Mutations in a nanobody designed against a Campylobacter sputorum CorA family transporter

The target is a CorA family divalent cation transporter from Campylobacter sputorum, and the sequence used may cover only one domain. Its site spans strands (Val32, Phe34, Tyr42, Thr43, Cys49 to Ser51), loop residues (Glu45, Phe48, Val52, Asp53) and a helical stretch from Glu55 to Asn66. All structures and changes in binding described here are predictions, not measurements.

Target sequence: MQKEVKMKFSSTQYLYFDYYDMLSIVTSESSVNFIFIKSQIYTEEENFCTSVDKEFFILALKKYVNMYKEKSSKYTKFVENHEKIFLDNSHEIKFANKYHTKKYEITNFLRKFADFTEALELCFNEQSFLKKQLKPIINELKIYKDELKDNLARLDDIYAHIISLRNDRITKDIYILTLASTIFLPLNLVTGFFWYEYKWNVFQ

Starting nanobody: QVQLQESGGGLVQAGGSLRLSCAVSGITVSSAIMYWYRQAPGKQRELVAIIQGKDFEAYADSAKGRFTISRDNTKNTVYLQMDNLKPEDTAVYYCNAGRGDDRYWGQGTQVTVSS

Predicted structure:
Amino acid sequence: MQKEVKMKFSSTQYLYFDYYDMLSIVTSESSVNFIFIKSQIYTEEENFCTSVDKEFFILALKKYVNMYKEKSSKYTKFVENHEKIFLDNSHEIKFANKYHTKKYEITNFLRKFADFTEALELCFNEQSFLKKQLKPIINELKIYKDELKDNLARLDDIYAHIISLRNDRITKDIYILTLASTIFLPLNLVTGFFWYEYKWNVFQ
Amino acid sequence: QVQLQESGGGLVQAGGSLRLSCAVSGITVSSAIMYWYRQAPGKQRELVAIIQGKDFEAYADSAKGRFTISRDNTKNTVYLQMDNLKPEDTAVYYCNAGRGDDRYWGQGTQVTVSS
């Protein structure tokens, strides 16, 4: 197969062309394209394609799976560490500041994870000679996808708890101010009334 | 003609290190997919490591964390650095180059890890 320029994509996807299919795997650091023609696998170079065997393809996929696993484990540890702090009755106001950034990071990672899983599922459906090797990989990815969703829910729970504690403190402060005002307002009226009575009697 | 010549094999104690070299002539290592395979006595040949293109490297589960594939484009040579060697790593190690539909093999170098 002759090509003049390697195709570049912004996301991992499975693509259908007239005479071949392509699995494009894109990370922040690299991209790789695999071309499938009648149960033969090629990897795309700048000016040509090179034939690769099934073992090469599976090894390459395992590299990307391990990258996703490692990053997912880091997010799990972040969530667990911050849950432990609250279970020990510790407050970290700094977590509230980090919540939105970390939620954005995990949500974006989950989206990329889902793109990768979906592309592999399409590859599984279209390339029957790979089904035995792809099935355990896809099942593993689904487990980590569910773990990431759980981590997002746990992160939201921690944040909701922090906000609830802040609201309780604000409510207590408002109550104290209301009590003080309730005492101070009658006192001001009484003081003003005595000053008015004094002024009136002296004037008189 | 394309020729691949492995070197650097030998006998080493468990926990030791070896660096294998694959000198390539007839093609450039940067324009090919370079592989290391190994074959232990009585076993099928297995893929150990791959290097392709700018930054693509991949390793078999048995080699990950212990072996490192690299290349020197100026010497047209591919290396396999093997650390923390185990008796299970005893095998003949083969260098392989793939370009297009063609595959080229070296003669192999023996690595023996004693306990």

Residues are numbered sequentially along each chain, not by an antibody scheme. Each design is built on and compared with the reference, the best design up to that point. The first reference is the starting nanobody, which cannot be placed reliably on the target.

1. D101G, in CDR3, reduces predicted binding. It removes a negative charge and makes the loop more flexible, but neither version has a dependable placement, so contacts offer no explanation.

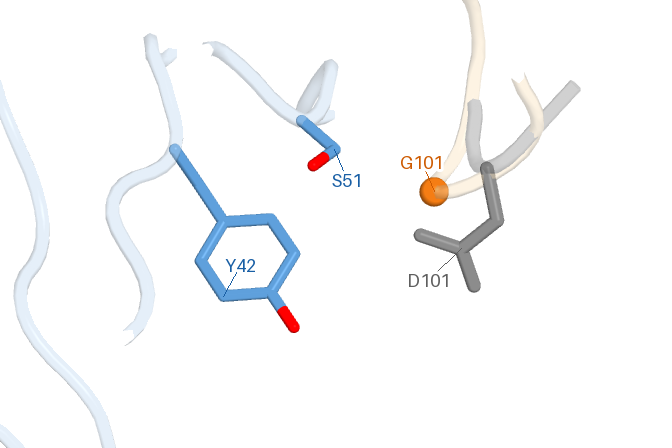
D101G near target Tyr42 and Ser51, with the old side chain in gray, the new in orange and target residues in blue. Each close-up shows one of several predicted models, with close polar atoms joined by dashes; a bond that most other predictions lack is treated as absent in the text.

2. With G98K, also in CDR3, computed binding goes down. A long, positive side chain replaces glycine, and the complex remains too uncertain to show why this costs anything.

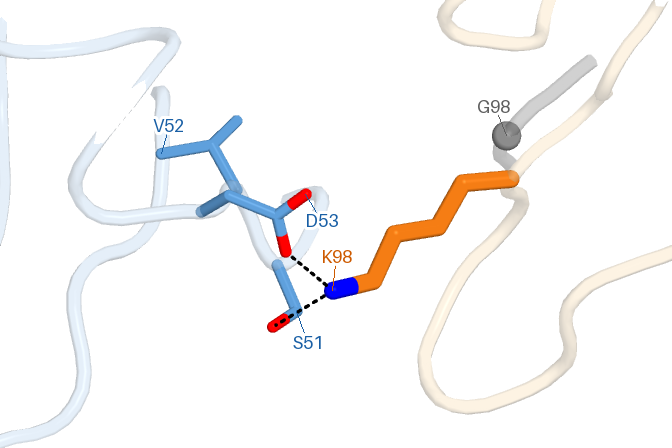
G98K with target Ser51, Val52 and Asp53.

3. Y59E, in CDR2, leaves predicted binding essentially unchanged. Trading an aromatic ring for a carboxylate does not settle the nanobody on the target, and the reference stays.

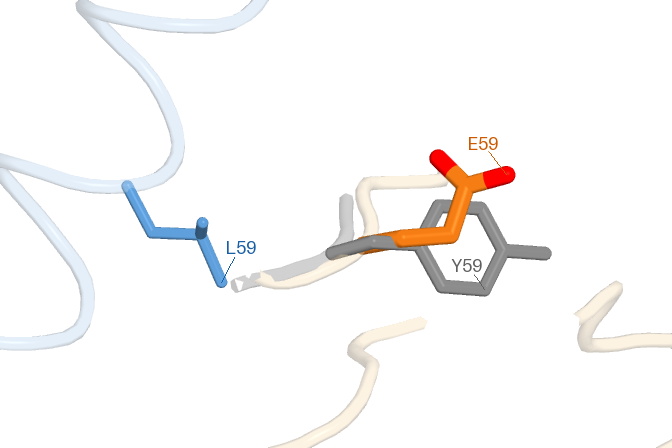
Y59E beside target Leu59.

4. Computed binding goes down with G100Y. The mutation adds a large ring to CDR3 and restricts its backbone, but no reliable interface emerges against which to judge either effect.

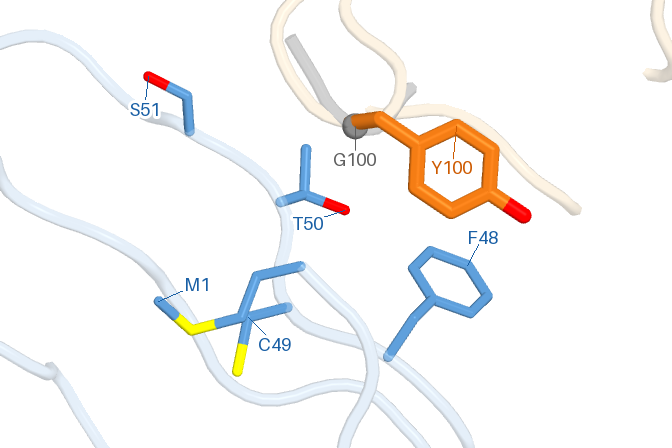
G100Y with target Met1 and Phe48 to Ser51.

5. D101M reduces predicted binding, with the placement still unresolved. Like glycine, methionine removes a polar group from this CDR3 position, though no contact supports that as the cause.

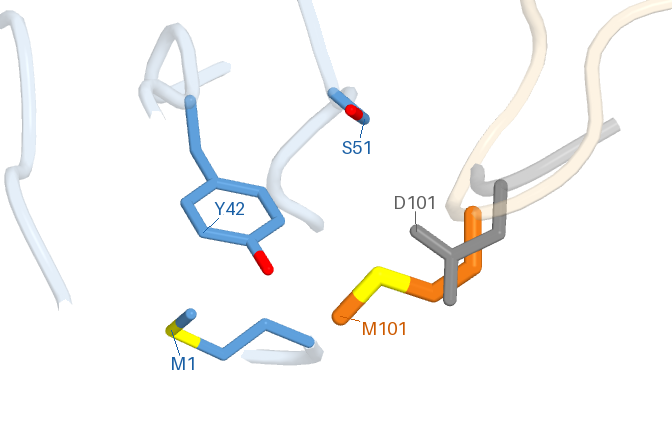
D101M with target Met1, Tyr42 and Ser51.

6. Q52W, in CDR2, greatly improves predicted binding. The nanobody now takes up a defined position, with its Trp52 lying against target Phe56 and Ala60. A broad, rigid indole probably covers this nonpolar helix surface better than a flexible, polar glutamine. This design becomes the reference.

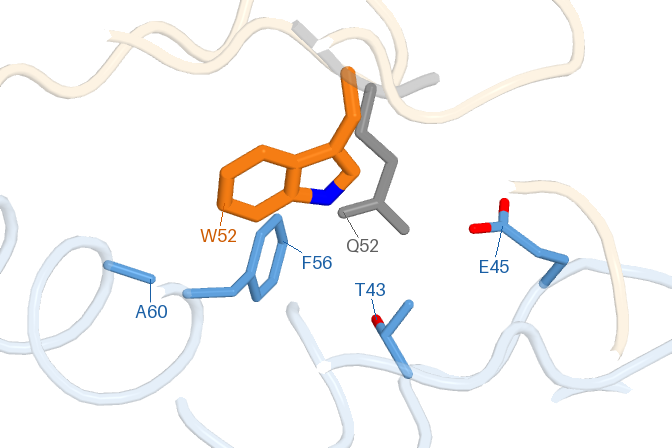
Q52W with target Thr43, Glu45, Phe56 and Ala60.

7. When E57A in CDR2 is combined with G98L in CDR3, computed binding goes down sharply. In the reference, binder Glu57 forms a backbone hydrogen bond to target Lys63, and binder Gly98 grazes target Thr50. The double mutant loses its defined placement. Alanine could in principle keep a backbone bond, but the effects of the two mutations cannot be separated.

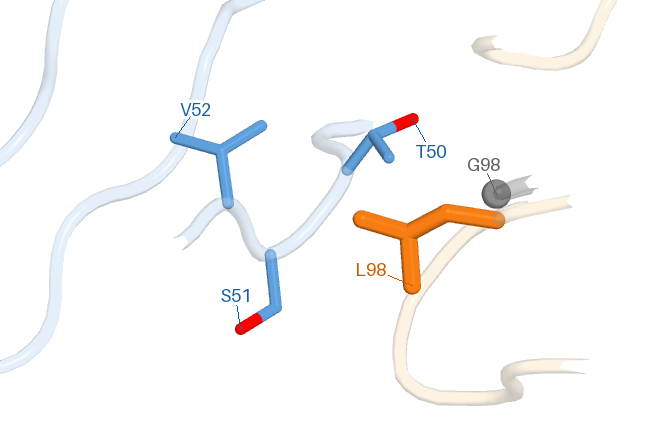
G98L with target Thr50, Ser51 and Val52.

8. A58V in CDR2 and R103Q in CDR3 together improve predicted binding. Binder Ala58 rests on target Leu59, whereas valine also reaches Lys63, plausibly meeting its hydrocarbon stem. Binder Arg103 only brushes target Asp53, and glutamine makes no lasting contact. Elsewhere, binder Ile50 leaves target Leu59 and binder Phe56 leaves target Ala60. Neither mutation can be credited alone, and both enter the reference.

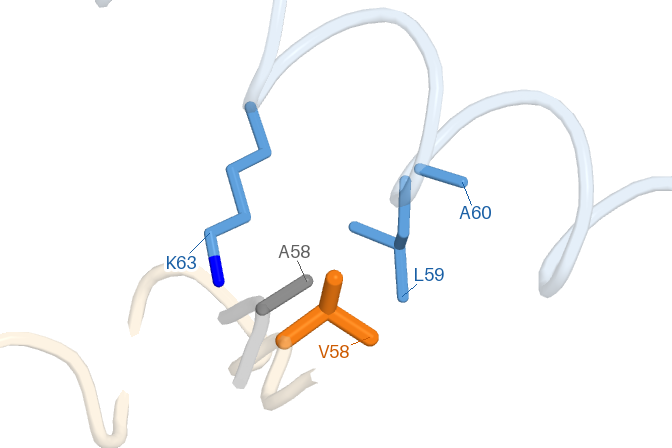
A58V with target Leu59, Ala60 and Lys63.

9. The reversion W52Q reduces predicted binding. Binder Trp52 lies against target Phe56, while glutamine instead contacts and hydrogen-bonds to target Thr43. Binder Phe56 gives up target Lys63 for target Phe56 and Ala60, and binder Val58 also gains Ala60. The new contacts apparently do not make up for losing the indole's nonpolar surface.

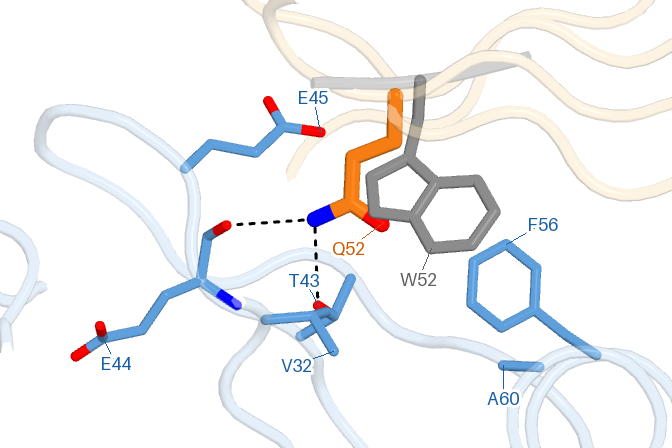
W52Q with target Val32, Thr43, Glu45, Phe56 and Ala60.

10. With F56M in CDR2 and G100P in CDR3, computed binding goes down. Methionine keeps the contacts of binder Phe56 with target Lys63 and Tyr64 and adds Val32, while binder Trp52 regains target Ala60. Binder Gly100 makes backbone hydrogen bonds to target Thr50 and Ser51, but proline, which has no backbone NH, loses them and leans on target Phe48. The lost bonds are a plausible cause, although removal of the aromatic ring may also contribute.

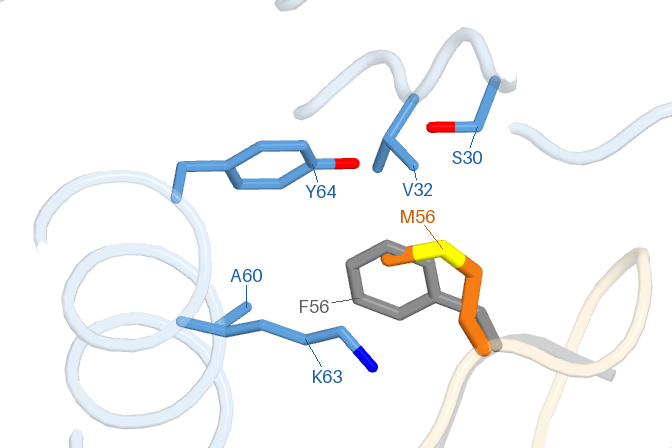
F56M with target Val32, Ala60, Lys63 and Tyr64.

11. Predicted binding is greatly reduced by V58R in CDR2. Valine sits against target Leu59 and Lys63, whereas the arginine design can no longer be positioned with any certainty. A long, positive side chain is probably ill suited to a close nonpolar contact beside a lysine.

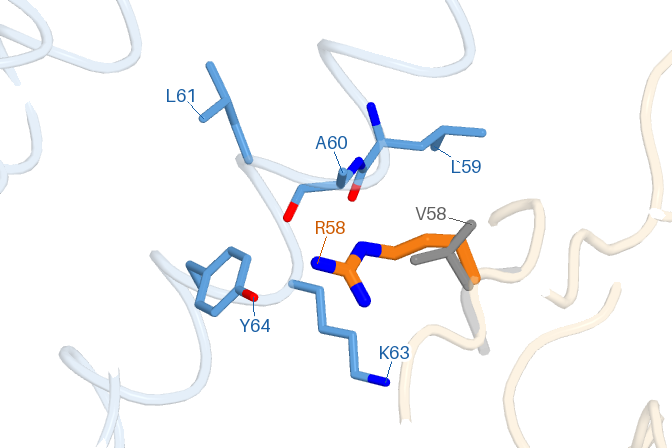
V58R laid onto the earlier design's pose, with target Leu59, Ala60, Lys63 and Tyr64.

12. S31R and Y35W, both in CDR1, bring computed binding steeply down. Binder Ser31 touches target Phe48, while arginine finds no consistent partner. Tryptophan at binder position 35 meets target Phe56 just as tyrosine does. The lost contact, the larger ring or both could be responsible.

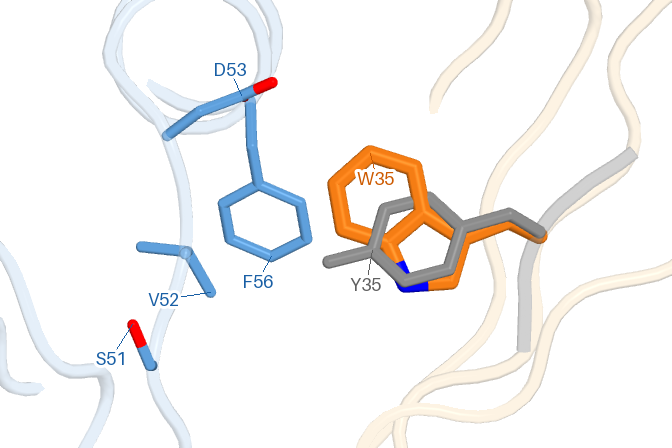
Y35W with target Ser51, Val52, Asp53 and Phe56.

13. G98W greatly reduces predicted binding. Glycine has only a glancing contact with target Thr50. Tryptophan presses against target Ser51, and framework Leu47 of the binder loses target Leu59. Together with the lysine and leucine designs, this suggests that CDR3 has little room here or needs a backbone shape that favors glycine.

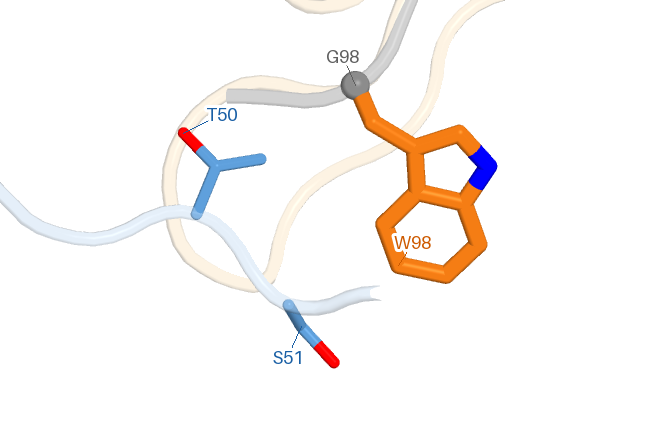
G98W with target Thr50 and Ser51.

14. Computed binding goes down with Y59W in CDR2. Both rings make only marginal contact with target Leu59, so the larger one gains nothing evident. The contacts do not account for the decline.

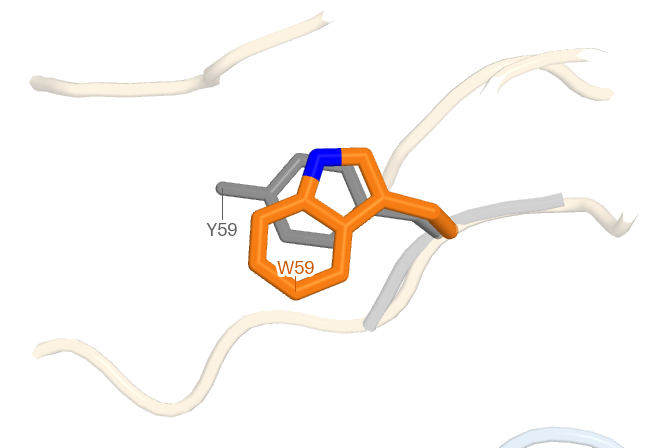
Y59W, with no target residue close enough to be drawn.

15. I33L, in CDR1, reduces predicted binding by a wide margin. Both isomers contact target Thr43, Thr50 and Phe56, so a change of partners is not the explanation. Isoleucine branches closer to the backbone, and that shape may fit this spot or support the binder's own structure better.

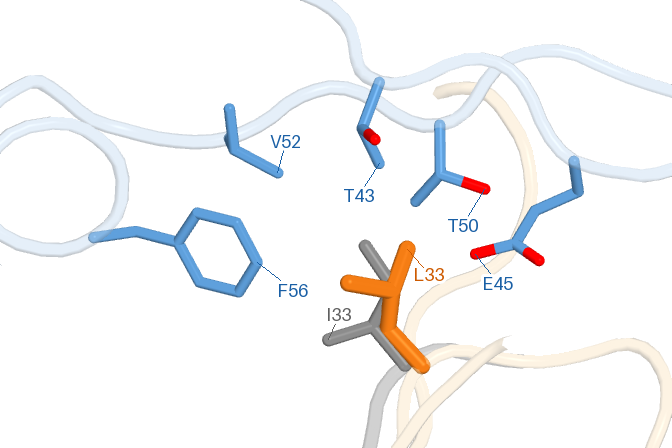
I33L with target Thr43, Thr50 and Phe56.

16. Predicted binding is about unchanged by D101S, and the reference is kept. Binder Asp101 skims target Met1, Tyr42 and Ser51, while serine skims only Ser51. The charge seems dispensable at this peripheral position. A small polar residue may still be preferred, although the glycine and methionine results come from unresolved complexes.

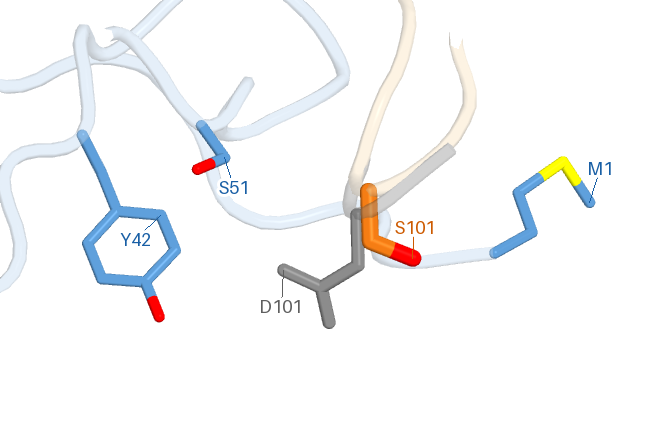
D101S with target Met1, Tyr42 and Ser51.

17. With I50Y, in CDR2, computed binding goes up. Tyrosine preserves isoleucine's contact with target Phe56 and adds a hydrogen bond to that residue's backbone. Binder Trp52 also gains target Val32, Phe34 and Thr43. A ring tipped with a hydroxyl appears to serve both the nonpolar side chain and the polar backbone, and may help seat the indole against the strands. The mutation is carried into the reference.

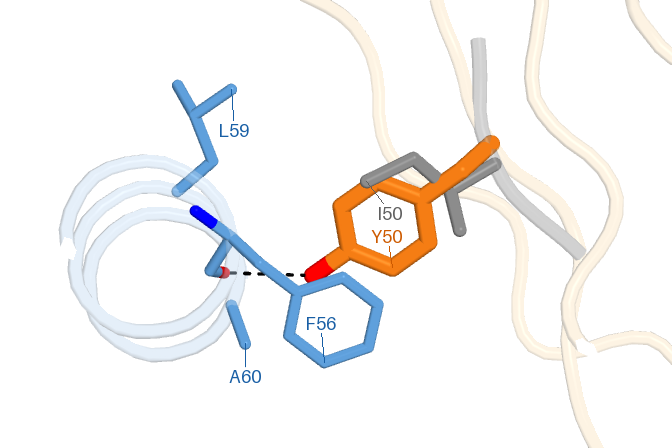
I50Y with target Phe56, Leu59 and Ala60.

18. W52L in CDR2, together with G98N in CDR3, greatly reduces predicted binding. In the reference, binder Trp52 contacts target Val32, Phe34, Thr43 and Phe56 and hydrogen-bonds to Glu45, while binder Gly98 lies just within reach of target Thr50. The double mutant has no reliable placement. Leucine lacks the indole's breadth and its NH donor, but other replacements of Gly98 also fare poorly, so either mutation may be responsible.

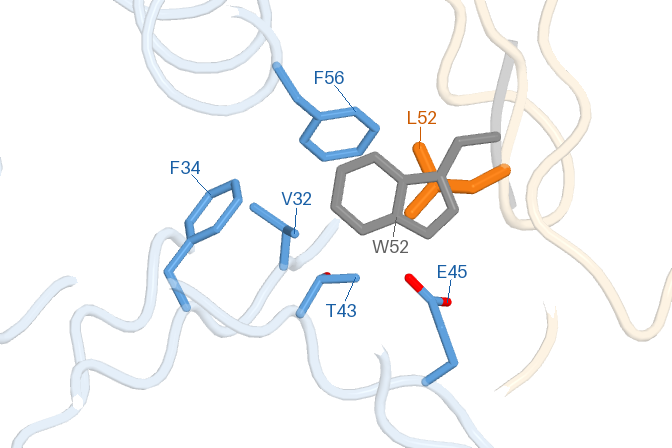
W52L with target Val32, Phe34, Thr43, Glu45 and Phe56.

The best design overall is design 17, which carries I50Y, Q52W, A58V and R103Q. Its predicted binding is greatly improved over the starting nanobody, and its interface is modelled with moderate confidence.

Final nanobody: QVQLQESGGGLVQAGGSLRLSCAVSGITVSSAIMYWYRQAPGKQRELVAYIWGKDFEVYADSAKGRFTISRDNTKNTVYLQMDNLKPEDTAVYYCNAGRGDDQYWGQGTQVTVSS

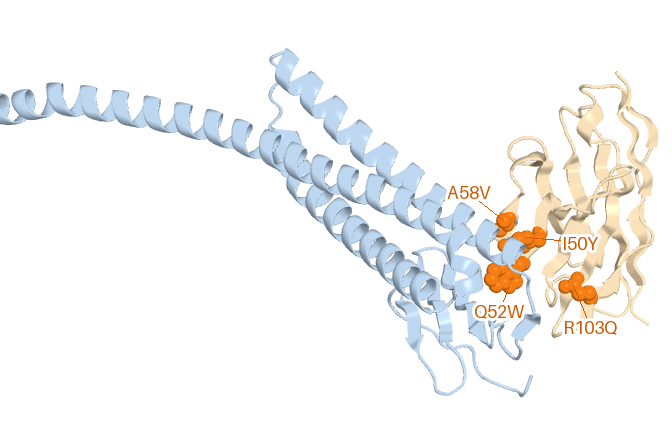
The whole final complex, with the target in pale blue, the binder in pale orange and side chains that differ from the start as orange spheres.

The predictions favor a binder that surrounds target Phe56 with aromatic and branched nonpolar side chains, here Ile33, Tyr35, Tyr50 and Trp52. Binder position 52 does best with tryptophan, which spans the helix and strands and hydrogen-bonds to target Glu45. Position 50 benefits from a ring that can also bond to the target backbone, and position 33 strongly prefers isoleucine to leucine.

Along the target helix, the models favor a compact nonpolar residue at binder position 58, against Leu59 and Ala60. Binder Leu47 rests on target Glu55 and Leu59, binder Phe56 meets target Lys63 and Tyr64, and the backbone of binder Glu57 bonds to Lys63. In CDR3, Arg99 lies against target Phe48, and glycine is favored at positions 98 and 100, the latter bonding through its backbone to target Thr50 and Ser51. Binder position 101 accepts aspartate or serine.

The predictions argue against replacing either glycine, placing arginine at binder position 58 or enlarging the ring at binder position 59. They also disfavor S31R with Y35W, though only as a pair. Added bulk is not enough, since tryptophan improves computed binding at position 52 but reduces it at positions 59 and 98.